Nanobody variants against HypD

The target was HypD, a hydrogenase maturation factor from Rhodobacter capsulatus. The site spanned several helices and neighbouring strands and loops, mixing nonpolar surface with acidic and basic side chains.

Target sequence: MKFASEFRDPALAKGLLAEIARLADQIGATAEKPVHIMEICGGHTHSIFRYGLDKLIHPGIEFIHGPGCPVCVLPRARVDECIEIAGRPEVIFCTFGDAMRVPGSKLSLMQAKAAGADIRMVYSPLDALELARRNPGREVVFFGLGFETTTPSTALAIQQAAREGLANFSVFCNHITVPEPIRALLDDPYMRLDGFIGPGHVSMVIGIHPYDFIAEDYGKPLVVAGFEPTDLLQSVLMVLRQISQGRAAIENQYARVVPEHGNRVSLAAIADVYERRPSFEWRGLGEIDASGLRIRAAYRAHDAEEKFGVGYAGQRAAVEEAEGCACGAVMTGRMKPVACAQFGKGCTPEMPLGALMVSSEGACAAYWQYGGARAAE

Starting nanobody (VHH, 121 residues): EVQLVESGGRLVRTGGSLRLSCAASGFTFSDLGMGWFRQAPGKEREVVASINYRGSKTYHADFVKGRFTISRDNAKNTVYLQMNSLKPEDTAVYYCAKDFYSTWEGQFKHWGQGTQVTVSS

In silico complex, binder last:
């Protein structure tokens, strides 16, 4: 129990592990026929590996690392489109730092910056908005990347630019939603999912009821969880209780932070600025209906795809995944990172072949840092 | 393009009944919550009723409880408002709206053109 002693409350963690083991045995969960629990959020993936929860928990419980890392699902074609925009001499291209190393078809954004493109790391869309105010002769483009944790702040920046009449600020929108990829995974006949650990930070925005279809239509439990090891263990226990009782419901373990109906101000901003794309590409998962966001016509002056004729406003080329990259198989739980032929060889955090090696929240990066990365040597 | 087209509004006598329809297109209707709102002259738009993606959870404003019923037909991409025991106070333009998510207490920011309901004494 080496990792349990590193918890804030080791006695509580031991008690939760014991109760999880009791319920797993009652359910008949074994290493040969495990209960599959998908954690959706990359923060949960990181916490699971950092604290070794996958090693400490009953062998009949198997974690599946879901698509809740926006960098991990960023298509190569979208990186190429970012580089096309950023290569324009009038453009200042603003991005979060974790997107800069994602491989495109030829370059990453970091490599394009090194080659002379004016690419700037920012910590919020408000930093990009301020750059647009200070640089009226330049076109400032913010890369809108992320789930509902980040979509409200981008929306507020767009609304503010519109109120100010700030014509040189635009967003290349790659914002995505959480419920739609979960539905796509549940519709996949090869996926075996028994329950879910729901995202903590996304749910602060959208609440818990956007997940109701998981229980009502698919009969699967979901528990919205906090990020402390004991939050995760308690959430696993809550999923197992539902399974043992033959019920499926959406439960909120993180109610101290996550409001049941979400953040009304954030949801209003999202609804005002965005609409859903009919279809959207997810790296490793293919096209998912209604899962991507685009900027509404009322804010068209701030839509970089429309302004530059790029992406879904232009002619999209098909871009294949890098040879030997198994990101799709890892993301869907068909393969562990260490079983990938490129892991630790052609694909490292320093030289990532696939997107799952880029972000610390990606399964491959988490395995590299905390799991069996050295064992693959 | 998202389109919401309300219909069925007309002149009705006090105590009468009316059913409003809203035909939806340009999005996956069965994934999203829907609502009915109304606006009387000189007043702010107000929520009348809302319904989640499958119709299993609903909200009705207190001023219409027991008289109005929201429903939906996902096969026809249509949401309905059944209005019974109509009063002159129900006179308004009625708007259909969609939620960004699947819920019944969501944020309704995309609106139809509206349909006029007039209740005579």
């Amino acid at each position: 129990m080496k990792f349990a002693s590193e918890f804030r409350d080791p006695a509580l963690a031991k008690g939760l592990l014991a109760e999880i083991a009791r319920l797993a045995d009652q359910i008949g969960a074994t290493a040969e026929k495990p209960v599959h629990i998908m954690e959706i959020c990359g923060g949960h993936t990181h916490s699971i590996f950092r604290y070794g929860l996958d090693k400490l928990i009953h062998p009949g419980i198997e974690f599946i690392h879901g698509p809740g890392c926006p960098v991990c699902v960023l298509p190569r074609a979208r990186v190429d489109e970012c580089i096309e925009i950023a290569g324009r001499p009038e453009v200042i291209f603003c991005t979060f730092g974790d997107a800069m190393r994602v491989p495109g078809s030829k370059l990453s954004l970091m490599q394009a910056k090194a080659a002379g493109a004016d690419i700037r790391m920012v910590y919020s869309p408000l930093d990009a908005l301020e750059l647009a105010r200070r640089n009226p002769g330049r076109e400032v483009v913010f890369f809108g990347l992320g789930f509902e944790t980040t979509t409200p702040s981008t929306a507020l920046a767009i609304q503010q630019a519109a109120r100010e009449g700030l014509a040189n600020f635009s967003v290349f929108c790659n914002h995505i939603t959480v419920p739609e990829p979960i539905r796509a995974l549940l519709d996949d006949p090869y996926m075996r999912l028994d329950g879910f650990i729901g995202p903590g930070h996304v749910s602060m925005v959208i609440g818990i009821h956007p997940y109701d279809f998981i229980a009502e239509d698919y009969g699967k439990p979901l528990v919205v969880a906090g990020f402390e090891p004991t939050d995760l263990l308690q959430s696993v226990l809550m999923v197992l209780r539902q399974i043992s009782q033959g019920r499926a419901a959406i439960e909120n373990q993180y109610a101290r932070v996550v409001p049941e109906h979400g953040n009304r101000v954030s949801l209003a901003a999202i609804a005002d600025v965005y609409e859903r794309r009919p279809s959207f590409e997810w790296r490793g998962l293919g096209e998912i209906d209604a899962s991507g966001l685009r900027i509404r016509a009322a804010y068209r002056a701030h839509d970089a795809e429309e302004k530059f004729g790029v992406g879904y406003a232009g002619q999209r080329a098909a871009v294949e995944e890098a040879e030997g990259c198994a990101c799709g198989a890892v993301m869907t739980g068909r393969m562990k990172p260490v079983a990938c032929a490129q892991f630790g060889k052609g694909c490292t955090p320093e030289m990532p072949l696939g997107a799952l090696m880029v972000s610390s929240e990606g399964a491959c990066a988490a395995y590299w840092q905390y799991g069996g990365a050295r064992a693959a040597e | 393009e998202v389109q919401l087209v309300e219909s069925g509004g007309r002149l009705v006598r006090t105590g009468g009944s009316l059913r409003l329809s809203c035909a939806a297109s340009g999005f996956t209707f069965s994934d999203l919550g829907m609502g009915w709102f109304r606006q009387a002259p000189g007043k702010e738009r107000e929520v009348v009723a809302s319904i989640n993606y499958r119709g299993s959870k609903t909200y009705h404003a207190d001023f219409v409880k027991g008289r109005f019923t929201i429903s939906r037909d996902n096969a026809k991409n249509t949401v309905y408002l059944q209005m019974n025991s109509l009063k002159p106070e129900d006179t308004a333009v009625y708007y259909c709206a969609k939620d960004f998510y699947s819920t019944w207490e969501g944020q309704f920011k995309h609106w139809g053109q509206g349909t006029q309901v007039t209740v005579s004494s």

Residues were numbered sequentially along each chain, without an antibody scheme. All structures and outcomes came from computation, and none from an assay.

Round 1 made R54L in CDR2, where the binder's Arg54 had formed salt bridges with target Glu216 and Asp217 and a hydrogen bond to the Glu216 backbone. The edit seemed to diminish predicted affinity sharply and was dropped. No reliable binding pose emerged. Leucine probably left this acidic patch without a charged partner.

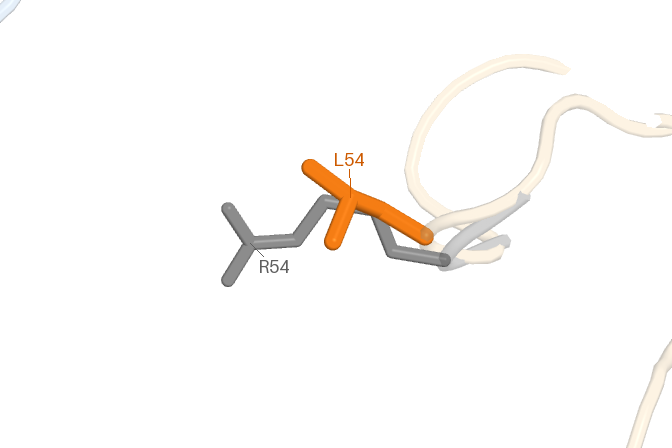
R54L, with the old binder overlaid on the new pose, the old side chain gray and the new orange; target residues, blue in close-ups, were too distant to draw. Only one of the repeated predictions is pictured each time, with dashes for its possible hydrogen bonds; the text follows the consensus of the predictions, so the two can differ.

Round 2 made S102A/G106A in CDR3. Binder Ser102 had only grazed target His209 and Pro210, and Gly106 had no consistent contact. The pair was notable for greatly impairing predicted binding and was discarded. The complex could not be modelled with confidence. The sparse original contacts did not explain the loss; a changed loop shape was possible, but neither edit could be blamed alone.

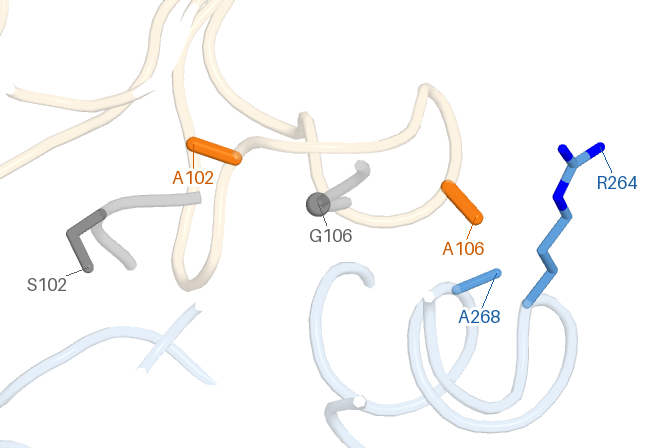
S102A/G106A, with the old binder overlaid on the new pose, and target Arg264 and Ala268.

Round 3 made T103N in CDR3, where Thr103 had rested against target His209 and Pro210. The variant behaved as a severely compromised binder in the prediction, so threonine stayed. Its placement on the target was uncertain. Asparagine lacks threonine's methyl group and branched shape, which may have suited those rings.

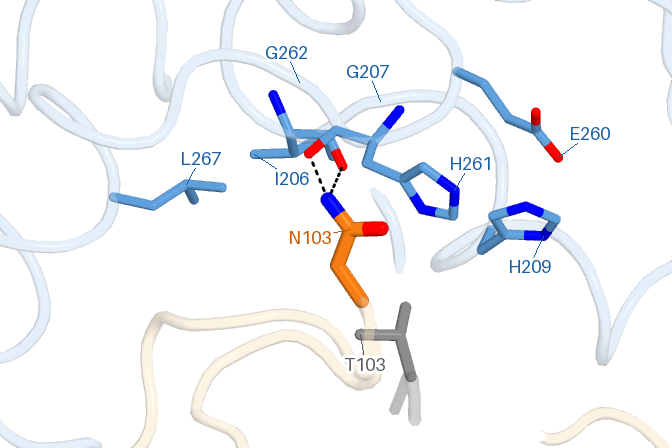
T103N, with target residues including Ile206, His209, His261 and Leu267.

Round 4 assessed H110D at the end of CDR3, where His110 had just brushed target Arg296. The binder was predicted to outperform the start by a wide margin and became the best design so far. Asp110 formed a salt bridge with Arg296, and that charge pairing likely accounted for the gain.

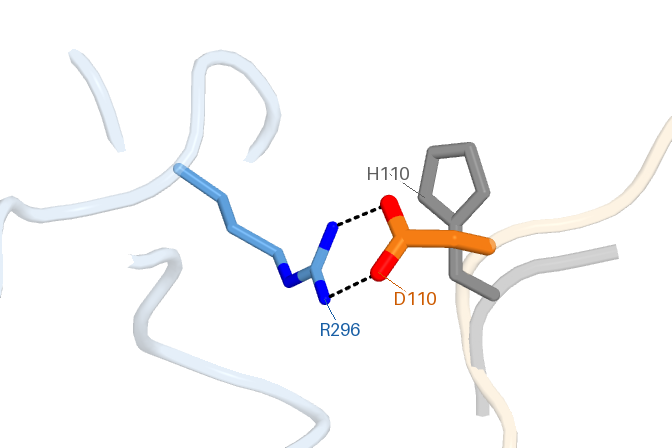
H110D, with target Arg296.

Round 5 made Q107A in CDR3, where Gln107 had lain against target Leu267 and Ala268. The edit seemed to reduce predicted affinity greatly and was not kept. Alanine still reached both residues, but contacts shifted elsewhere. Although some were gained, binder Asp31 lost its salt bridge to target Arg183, and binder Phe100 and Tyr101 lost packing against Arg276 and Pro179, respectively. Glutamine may have helped seat the wider interface.

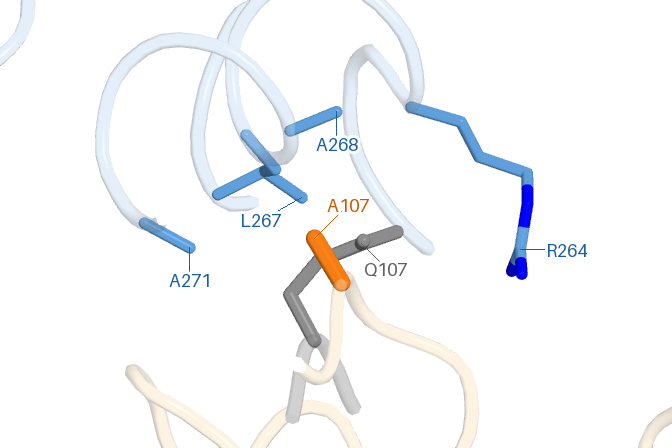
Q107A, with target Arg264, Leu267, Ala268 and Ala271.

Round 6 made Q107F, replacing the same glutamine beside target Leu267 and Ala268. It merited a look as a probable, though uncertain, impairment of predicted binding, and was set aside. Phe107 kept those contacts and added target Arg264, while binder Trp104 lost His261 and Phe100 traded Ala271 for Glu275. As with alanine, the position seemed to affect how the rest of CDR3 sat.

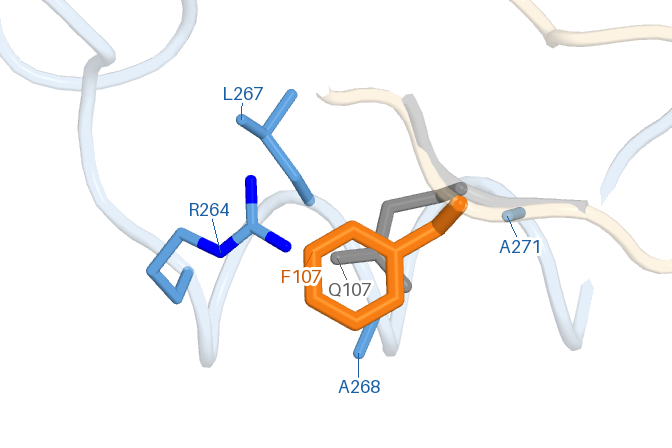
Q107F, with target Arg264, Leu267, Ala268 and Ala271.

Round 7 made E105Q in CDR3, where Glu105 had touched and hydrogen-bonded to target His261. The variant behaved as an improved binder in the model, and the edit was carried forward with H110D. Gln105 stayed against His261 without the hydrogen bond, so the contacts did not explain the gain. A neutral amide may have been less costly to shield from water than a carboxylate.

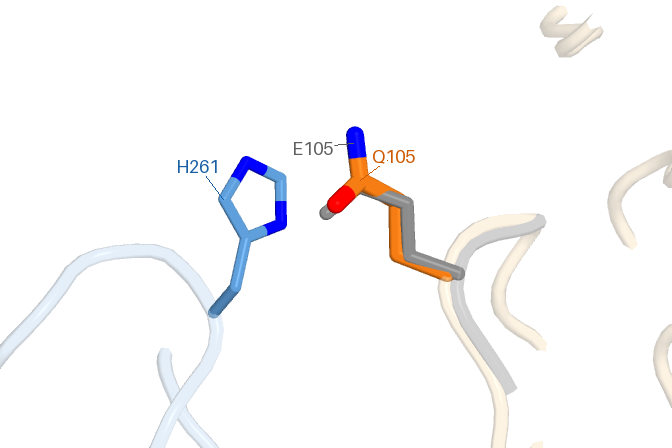
E105Q, with target His261.

Round 8 assessed K109E in CDR3, where Lys109 had contacted target Ala271 and Asp272. The binder was predicted to perform like the best design so far, which stood. Glu109 kept Ala271 but placed a negative charge near Asp272. New interactions elsewhere, including a salt bridge from binder Lys57 to target Asp212, may have offset the repulsion.

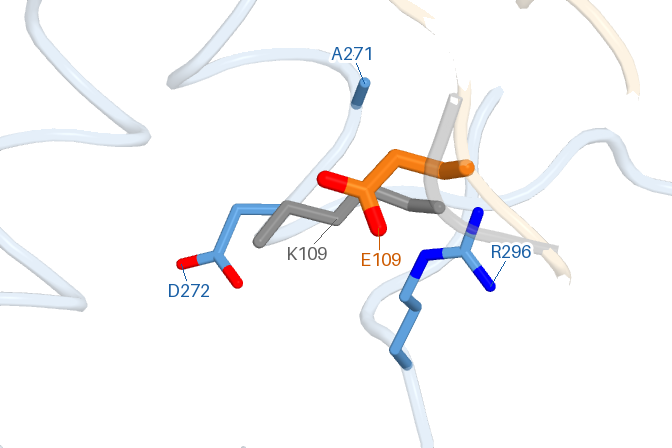
K109E, with target Ala271, Asp272 and Arg296.

Round 9 made L32W in CDR1, where Leu32 had scarcely reached target Arg276. The edit seemed to leave predicted affinity intact and was not adopted. Trp32 lay against target Arg276 and Ala290, while binder Lys98 came near the similarly charged Arg276. The added packing and repulsion perhaps cancelled.

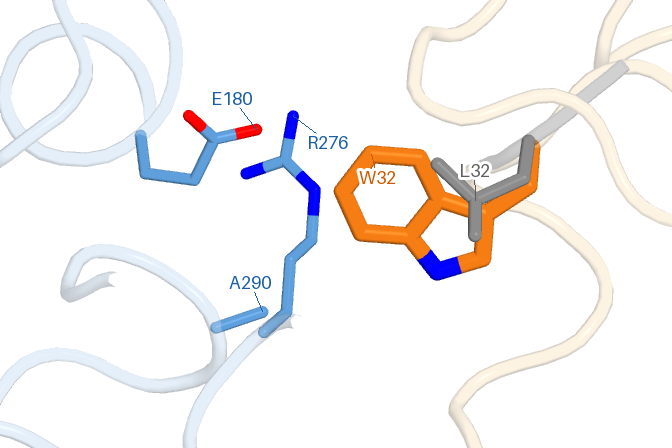
L32W, with target Glu180, Arg276 and Ala290.

Round 10 made D110Q, replacing the aspartate that had paired with target Arg296. The edit was instructive because it severely impaired predicted binding, and Asp110 was retained. The model gave no dependable pose. With histidine and glutamine both far behind aspartate, the position appeared to need negative charge rather than polarity alone.

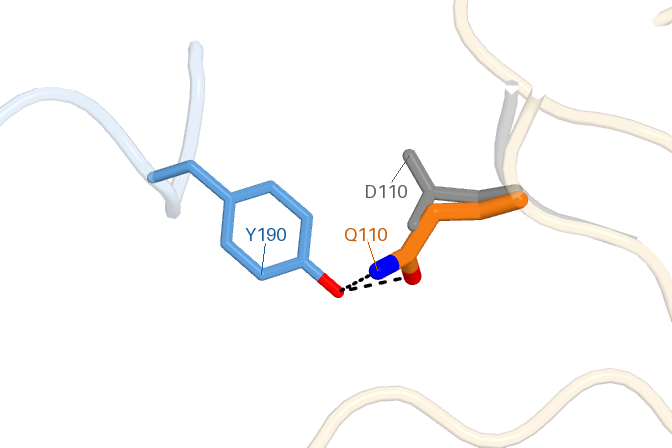
D110Q, with the old binder overlaid on the new pose, and target Tyr190.

Round 11 made K109H, again replacing the lysine next to target Ala271 and Asp272. In the prediction, the variant behaved as a binder equivalent to the best design so far and was not kept. His109 touched target Ala271 and Arg296, and binder Asp110 sat near the acidic target Glu275. This exchange of contacts apparently brought no net benefit.

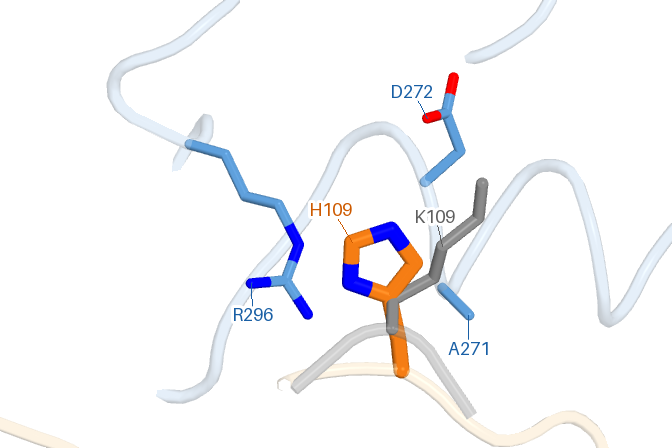
K109H, with target Ala271, Asp272 and Arg296.

Round 12 assessed K109Q, at the same contact with target Ala271 and Asp272. The binder slightly outperformed the best design so far in the model, and the edit joined E105Q/H110D. Gln109 hydrogen-bonded to the backbone of target Ala271 and Tyr274, although binder Phe100 lost contact with Ala271. Those backbone bonds, absent with lysine, glutamate and histidine, plausibly gave the small advantage.

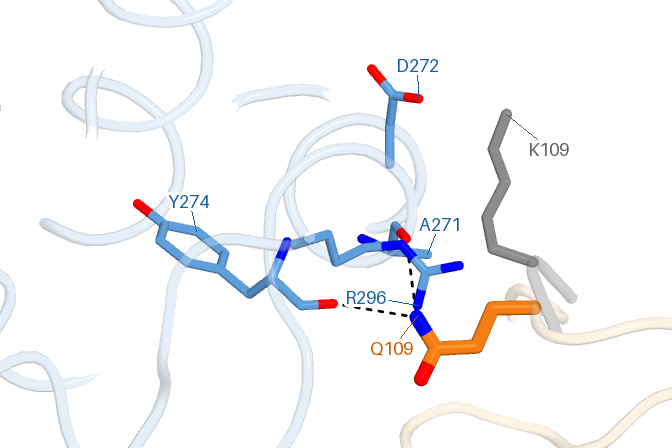
K109Q, with target Ala271, Asp272, Tyr274 and Arg296.

Round 13 made T103F, replacing the threonine that sat on target His209 and Pro210. The edit seemed to diminish predicted affinity steeply and was dropped. Phe103 instead met target Pro179, Arg183 and Phe213. Despite new packing elsewhere, hydrogen bonds from binder Tyr53, Phe100 and Tyr101 to target Glu216, Arg276 and Glu148, respectively, disappeared. Together with T103N, this suggested a close fit to threonine's size and shape.

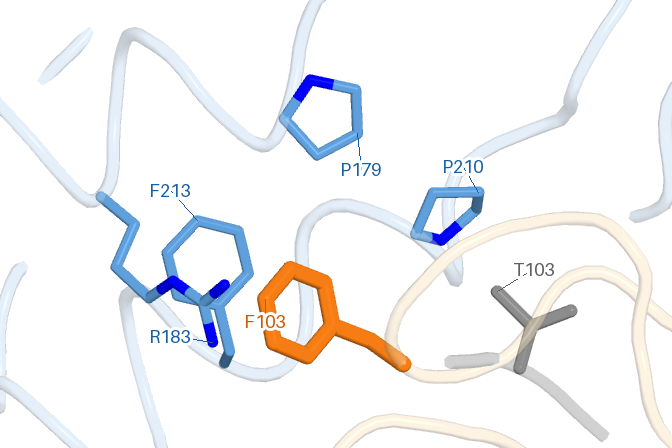
T103F, with the old binder overlaid on the new pose, and target Pro179, Arg183, Pro210 and Phe213.

Round 14 made Y53R in CDR2, where Tyr53 had leaned on target Phe213 and Asp217 and hydrogen-bonded to Glu216 and Asp217. The edit deserved a look because it weakened predicted binding, so tyrosine stayed. Arg53 kept Phe213 and formed salt bridges with both acids, but approached target Arg183. Binder Arg54 lost its Asp217 salt bridge and its bond to the Glu216 backbone. Repulsion and competition between adjacent arginines likely outweighed the new pairings.

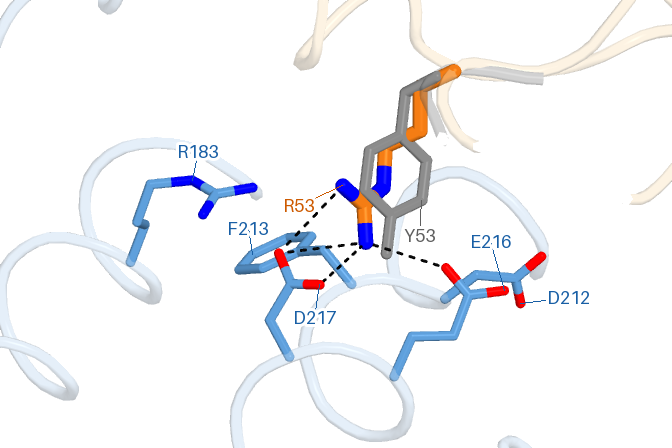
Y53R, with target Arg183, Asp212, Phe213, Glu216 and Asp217.

The best design overall carried E105Q/K109Q/H110D. It had a confidently modelled interface and was predicted to bind far better than the start.

Final sequence: EVQLVESGGRLVRTGGSLRLSCAASGFTFSDLGMGWFRQAPGKEREVVASINYRGSKTYHADFVKGRFTISRDNAKNTVYLQMNSLKPEDTAVYYCAKDFYSTWQGQFQDWGQGTQVTVSS

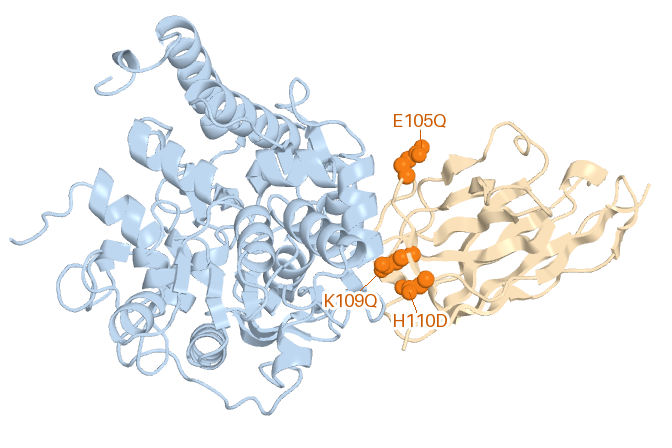
The final complex, with the target pale blue, the binder pale orange and the side chains of E105Q/K109Q/H110D as orange spheres.

In the final model, binder Phe100 rested on target Ile270, Tyr274, Arg276 and Leu293, and binder Tyr101 on Glu148, Pro179, Ile206, Pro210 and Leu267. Binder Trp104 met His209 and His261, and binder Asp31 paired with Arg183. None of these positions was edited, so their importance was inferred from contacts alone.

Around that aromatic core, the predictions favored complementary charges on the binder: Arg54 facing target Glu216 and Asp217, and Asp110 facing target Arg296. They also favored tyrosine at binder position 53, compact threonine at 103, glutamine at 105 and 107 and, slightly, a backbone-bonding glutamine at the tolerant position 109. They disfavored neutral replacements at 54 or 110, a second arginine at 53, asparagine or phenylalanine at 103, alanine and probably phenylalanine at 107, and changing Ser102 and Gly106 to alanine together.